Mutating a nanobody against the CUB domain of mouse LRP12

The target was a CUB domain from mouse low-density lipoprotein receptor-related protein 12. The site was a patch of beta strands and their neighbouring loops, with a mix of aromatic, aliphatic and charged side chains.

Target sequence: CGQWLKYFYGTFNSPNYPDFYPPGSNCTWLIDTGDHRKVILRFTDFKLDGTGYGDYVKIYDGLEENPRKLLRVLTAFDSHAPLTVVSSSGQIRVHFCADKVNAARGFNATYQVD

Starting nanobody: QVQLQESGGGLVQAGGSLRLSCAASAALSSIELIGWYRQAPGKERAAAAAAEINGIKMAADSVKGRFTISRDNAKNTVYLQMNSLKPEDTAVYYCAALLSSGSTWFYWGQGTQVTVSS

Predicted structure:
Amino acid sequence: CGQWLKYFYGTFNSPNYPDFYPPGSNCTWLIDTGDHRKVILRFTDFKLDGTGYGDYVKIYDGLEENPRKLLRVLTAFDSHAPLTVVSSSGQIRVHFCADKVNAARGFNATYQVD
Amino acid sequence: QVQLQESGGGLVQAGGSLRLSCAASAALSSIELIGWYRQAPGKERAAAAAAEINGIKMAADSVKGRFTISRDNAKNTVYLQMNSLKPEDTAVYYCAALLSSGSTWFYWGQGTQVTVSS
């Protein structure tokens, strides 16, 4: 699961959305618009399981897993919508990881350049 | 890999305060999310408070305004200041960390008991 997203807007979601995501999901979306404008990433629905070992969505400014460029680590604490994350460039990396126990409906996300 | 060691738990009367510490074996700069989960008797483990490496802090609604999380990067230690404690805060408190590389899983400490008497 996961995708390269090259257009200046788009939509993606957790596996099976709006049904529960599979336990053990490990998905990456790379948004690389080819444009210098900021990317506005909006989660229109967001629900992660808060039990067990932990589920998360990591969001980086740029395409690298660079902790100095981390924008957010979304978890069950963030199980509300809408959530908005803004990059400094036309690139965002999104990494969804679910543990092997329990799940929730996950998320739906849209993005566009500013 | 990281090892996490909690300390600072104990017995306190309602209305009192405690500060929990979590010492990490790795630099906090390599930990993207670190926080505190708690498990009360007969209940599932639930998130209490957490901090992202970028400075964003989160807390469960049941502890907002009473619990404050902070980081000391020089000591590789995260603290949970717990004020205005209530009997329902009685639980084993676990430190948990998500590293930036090497693993997709949270690492967990062994836990520290907090007991709040009425």

Nothing here was measured: the structures and the outcomes were all computed. Each round mutated the best design so far, called the parent, and was compared with it. Numbering runs sequentially along each chain, with no antibody scheme.

Round 1. The mutations were S to D at position 29 in CDR1 and E to R at position 52 in CDR2. Binder S29 had no steady contact, while E52 formed a salt bridge with target R72, a hydrogen bond to the backbone of target V73, and packed against both. Predicted affinity fell sharply, and no reliable complex emerged. Facing an arginine with another arginine was the likelier problem, though the two mutations were not separated.

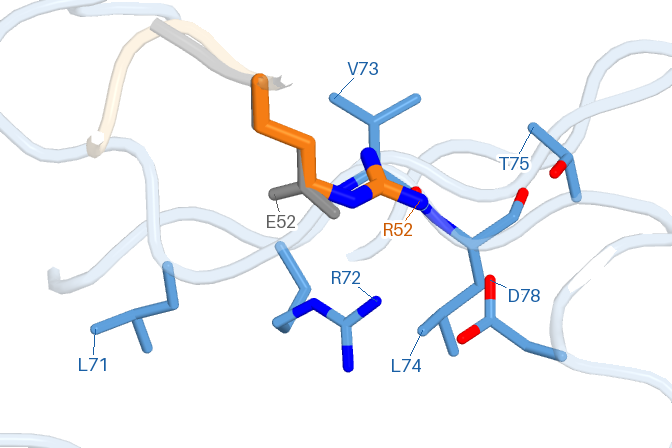
E to R at position 52, overlaid on the parent's pose near target R72 and V73, with the old side chain gray, the new one orange and target residues blue. Only one of the repeated predictions is pictured each time, with dashes for its possible hydrogen bonds; some don't hold up in repeat predictions, and the text doesn't count them.

Round 2. N to F at position 54 replaced a CDR2 residue that hydrogen-bonded to the backbone of target L71. The variant ranked far worse, and its position on the target became uncertain. A phenyl ring cannot make that bond and may also have been too bulky.

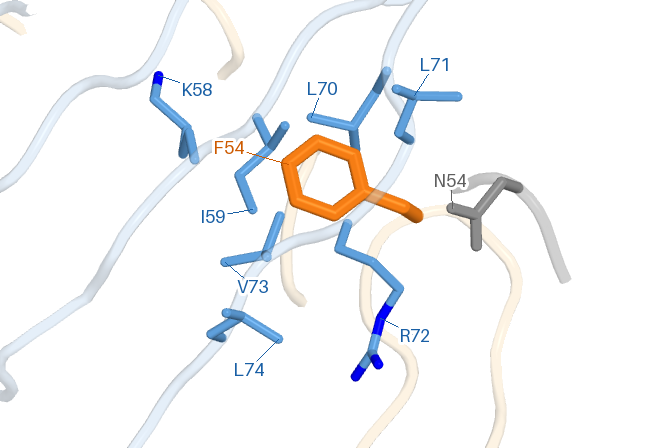
N to F at position 54, overlaid on the parent's pose near target L70, L71 and R72.

Round 3. L to G at position 99 changed a CDR3 residue that only grazed target K58. The predicted loss was large, with no dependable binding mode. So faint a contact does not explain this; glycine may have made the loop too flexible.

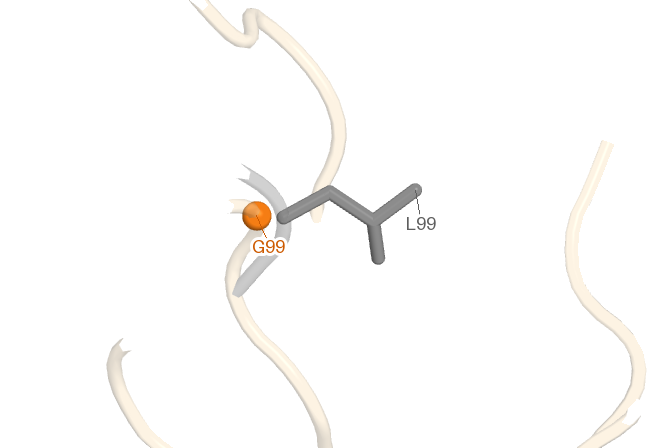
L to G at position 99, overlaid on the parent's pose, with no target residue near enough to draw.

Round 4. In CDR1, L to W at position 33 enlarged a side chain that rested on target V73. This was predicted to diminish binding severely, and the nanobody could not be placed with confidence. The indole probably needed more room than the leucine's space offered.

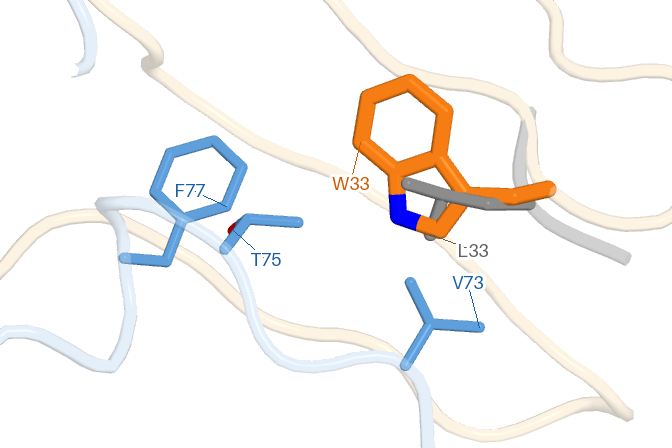
L to W at position 33, with target V73, T75 and F77.

Round 5. F to H at position 106 altered the CDR3 ring lying against target G54 and Y56. It scored far below the parent and gave no trustworthy complex. Histidine is smaller and more polar, so it likely made a poor cover for a glycine and a tyrosine ring.

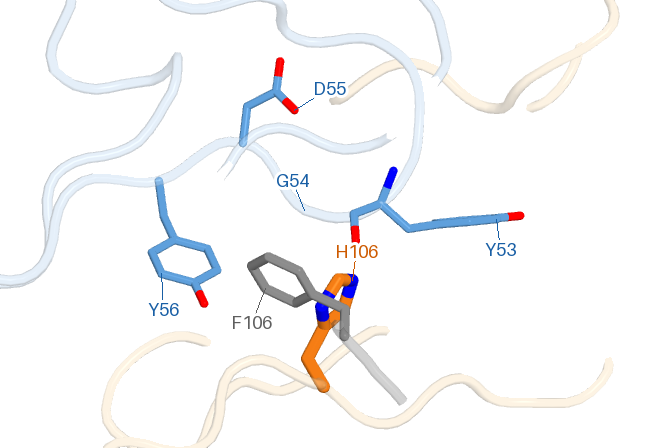
F to H at position 106, with target Y53, G54 and Y56.

Round 6. M to K at position 58 changed a CDR2 residue that packed against target F77. Predicted affinity rose, and this became the parent. The lysine kept that packing and added a salt bridge to target D78 and a hydrogen bond to the backbone of target V73. These apparently outweighed the nearby positive charge of target R72. Elsewhere, binder W108 gained a hydrogen bond to the backbone of target Y53, and binder E32 lost touch with target Y60.

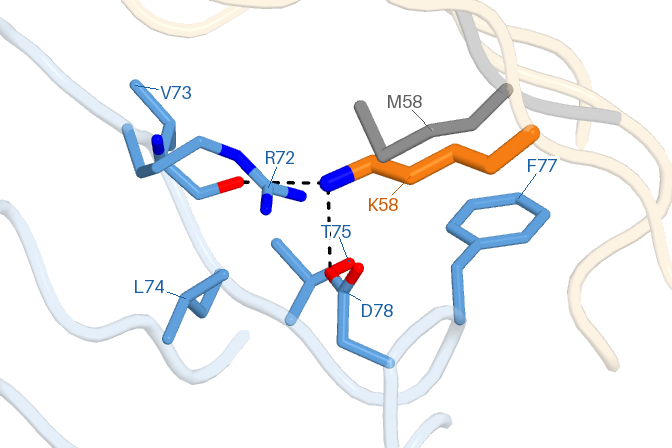
M to K at position 58, with target R72, V73, F77 and D78.

Round 7. A to F at position 50 put a ring in CDR2 where a methyl group had touched target F77. The result was a predicted gain, and the mutation was carried forward. The phenylalanine reached target T75 as well as F77, presumably filling space that alanine left empty. Binder R45 gained a backbone hydrogen bond with target G52, and binder E32 recovered target Y60, though the new W108 bond disappeared.

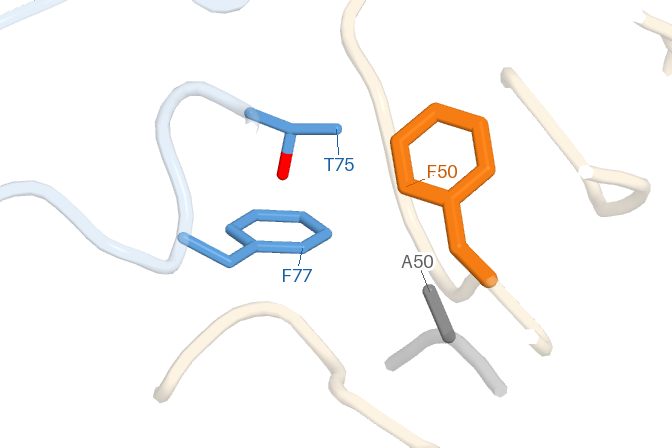
A to F at position 50, with target T75 and F77.

Round 8. L to N at position 98 swapped a CDR3 leucine that sat against target Y56 and K58. The variant ranked worse. Asparagine still touched the tyrosine and now hydrogen-bonded to the lysine, as did the backbone of binder L99. The extra polar bonds apparently did not repay the lost hydrophobic packing along the lysine's carbon chain.

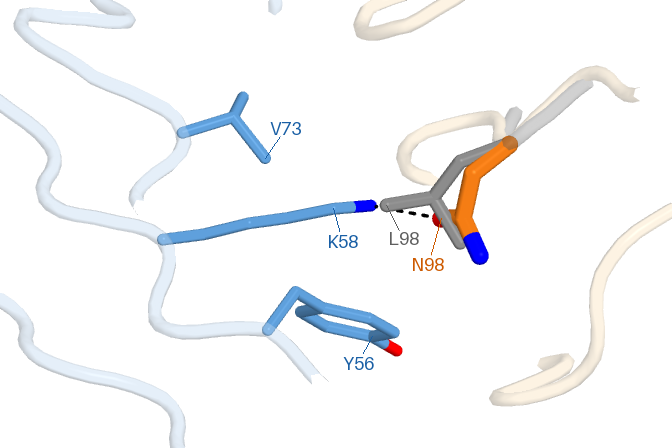
L to N at position 98, with target Y56, K58 and V73.

Round 9. F to L at position 50 exchanged the ring that covered target T75 and F77 for an aliphatic group. Predicted affinity was essentially unchanged, so the parent kept phenylalanine. Leucine reached the same residues, suggesting that hydrophobic bulk mattered more here than aromaticity.

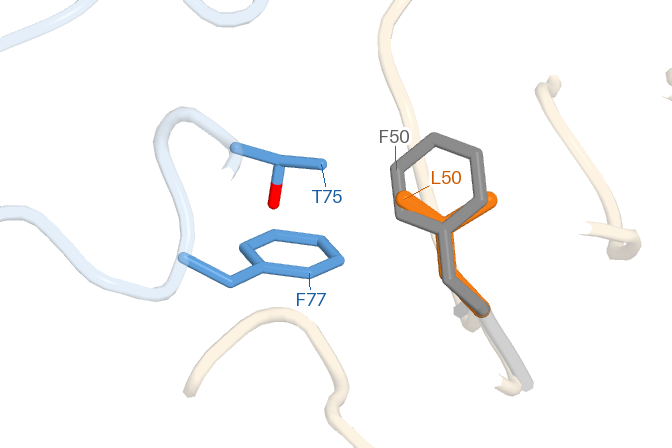
F to L at position 50, with target T75 and F77.

Round 10. S to K at position 100 lengthened a small CDR3 residue that touched target P67. Predicted affinity dropped steeply, and no convincing arrangement of the two proteins remained. Crowding, or repulsion from nearby target K58, could have been responsible.

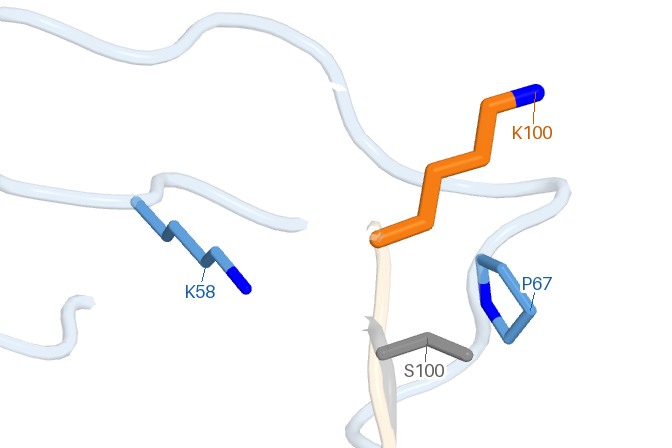
S to K at position 100, with target K58 and P67.

Round 11. E to P at position 52 came together with L to G at position 99. The glutamate engaged target R72 and V73, and the leucine just brushed target K58. The pair scored far below the parent, without a reliable binding mode. Proline cannot form the salt bridge, but the glycine alone had caused a large predicted loss in round 3, so proline's share was unknown.

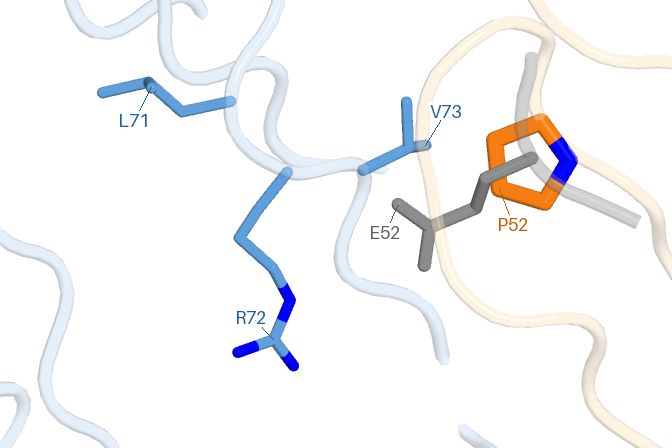
E to P at position 52, with target L71, R72 and V73.

Round 12. The mutations were F to V at position 50 and K to A at position 58. Both old residues packed against target T75 and F77, and the lysine also bonded to target D78 and the V73 backbone. A large predicted loss followed, leaving the docking uncertain. Shrinking both probably uncovered this patch, and alanine could not replace the lysine's polar bonds.

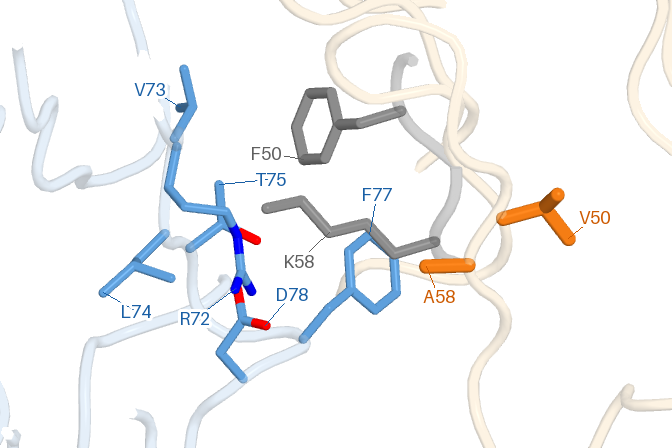
F to V at position 50 and K to A at position 58, with target V73, T75, F77 and D78.

Round 13. F to W at position 50 was paired with S to N at position 100. The phenylalanine lay on target T75 and F77, and the serine on target P67. This design ranked far worse. Asparagine kept the proline contact, but both the tryptophan and binder K58 were out of contact with target T75, and the backbone bond from binder R45 to target G52 was lost. An oversized ring may have shifted the interface, although the asparagine could have contributed.

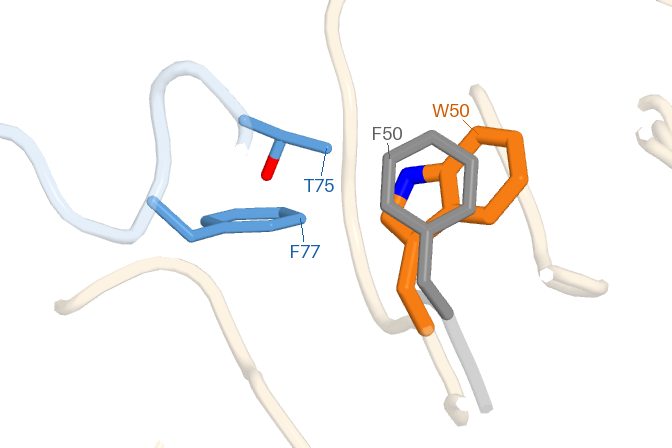
F to W at position 50, with target T75 and F77.

Round 14. T to Y at position 104 changed a CDR3 residue whose backbone hydrogen-bonded to target Y56. The variant scored about level with the parent and was not kept. The bond survived, as one made by the backbone can, and the ring's new contact with target H95 brought no evident benefit.

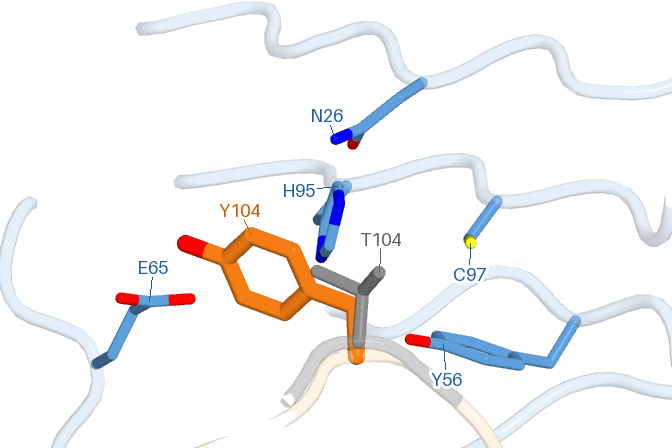
T to Y at position 104, with target Y56, H95 and C97.

Round 15. K to F at position 58 was combined with F to Y at position 106. The lysine spanned target V73, T75, F77 and D78, while the phenylalanine covered target G54 and Y56. Together they were predicted to diminish binding greatly, and no confident complex was found. Losing the salt bridge was one plausible cause, and adding a hydroxyl to a hydrophobic contact was another.

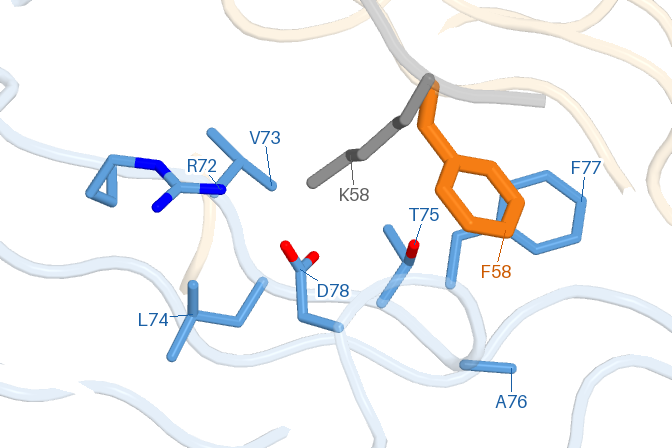
K to F at position 58, overlaid on the parent's pose near target V73, F77 and D78.

Round 16. F to V at position 50 came with L to W at position 99. The old ring contacted target T75 and F77, and the leucine hardly reached target K58. Predicted affinity fell. Valine touched only F77, the tryptophan found no steady partner, and binder A47 lost a backbone bond with target G50. Valine was probably too short, though its effect was not isolated. This variant still docked confidently, which pointed to the alanine as a major factor in round 12.

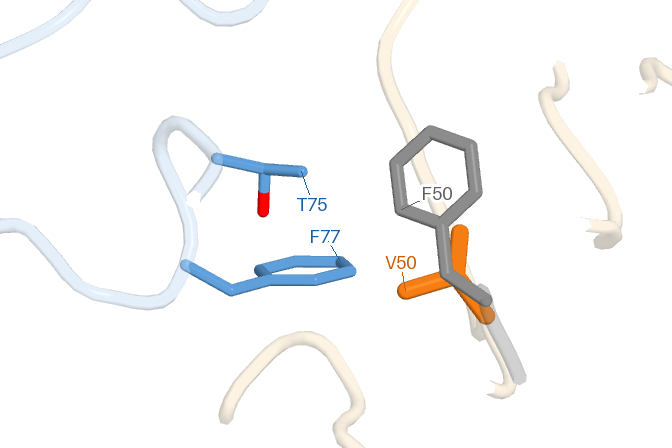
F to V at position 50, with target T75 and F77.

Round 17. K to I at position 58 replaced the lysine that bonded to target D78 and V73 and packed on T75 and F77. It ranked far worse, with no dependable placement. Charge loss was probably only part of the reason, since the starting design had docked with neutral methionine here. Isoleucine's short, branched shape likely fitted badly too.

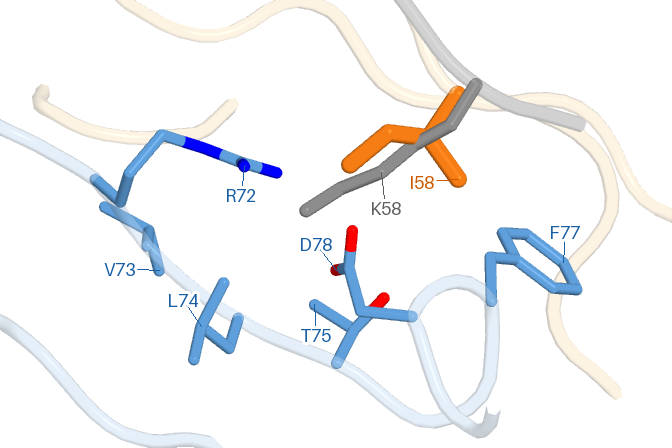
K to I at position 58, overlaid on the parent's pose near target V73, T75, F77 and D78.

Round 18. The mutations were E to D at position 32 in CDR1 and S to P at position 103 in CDR3. The glutamate formed a salt bridge with target K58, hydrogen-bonded to target Y60 and packed on Y60 and L70; the serine had no steady contact. The pair was predicted to boost binding, and both were kept. Aspartate gave up Y60 but retained the salt bridge and L70, and packed against the target lysine, which also gained a hydrogen bond to the backbone of binder L99. Proline made no steady contact but may have stiffened the loop. Neither mutation could be credited alone.

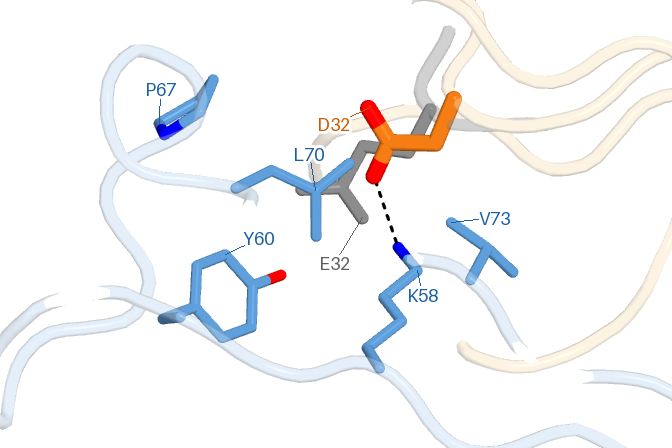
E to D at position 32, with target K58, Y60 and L70.

The round 18 design was the best overall and ranked far better than the start, with a confidently predicted interface. It carried D32, F50, K58 and P103.

Final nanobody: QVQLQESGGGLVQAGGSLRLSCAASAALSSIDLIGWYRQAPGKERAAAAFAEINGIKKAADSVKGRFTISRDNAKNTVYLQMNSLKPEDTAVYYCAALLSSGPTWFYWGQGTQVTVSS

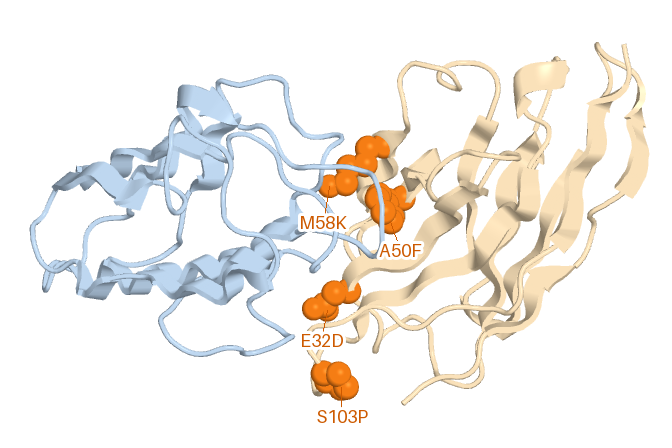
The final complex, with the target pale blue, the binder pale orange and side chains that differ from the start as orange spheres.

Around target T75, F77 and D78, the predictions favored phenylalanine or leucine at binder position 50 and a long, unbranched side chain at binder position 58, with lysine the best tried. Alanine at 50 ranked worse, as did paired mutations that put valine or tryptophan there.

Along target L71 to V73, they favored keeping binder N54 for its backbone hydrogen bond, E52 opposite target R72, and L33 against target V73. Around target G54, Y56 and K58, they favored hydrophobic L98 and F106 on the binder, plus an acid at position 32 to pair with the target's lysine.

The mutations to avoid, by these predictions, were large aromatics at binder positions 33 and 54, isoleucine at 58, polar replacements at 98 and 106, glycine at 99 and lysine at 100. Reversing the charge at 52 also looked risky, though it was never tried alone.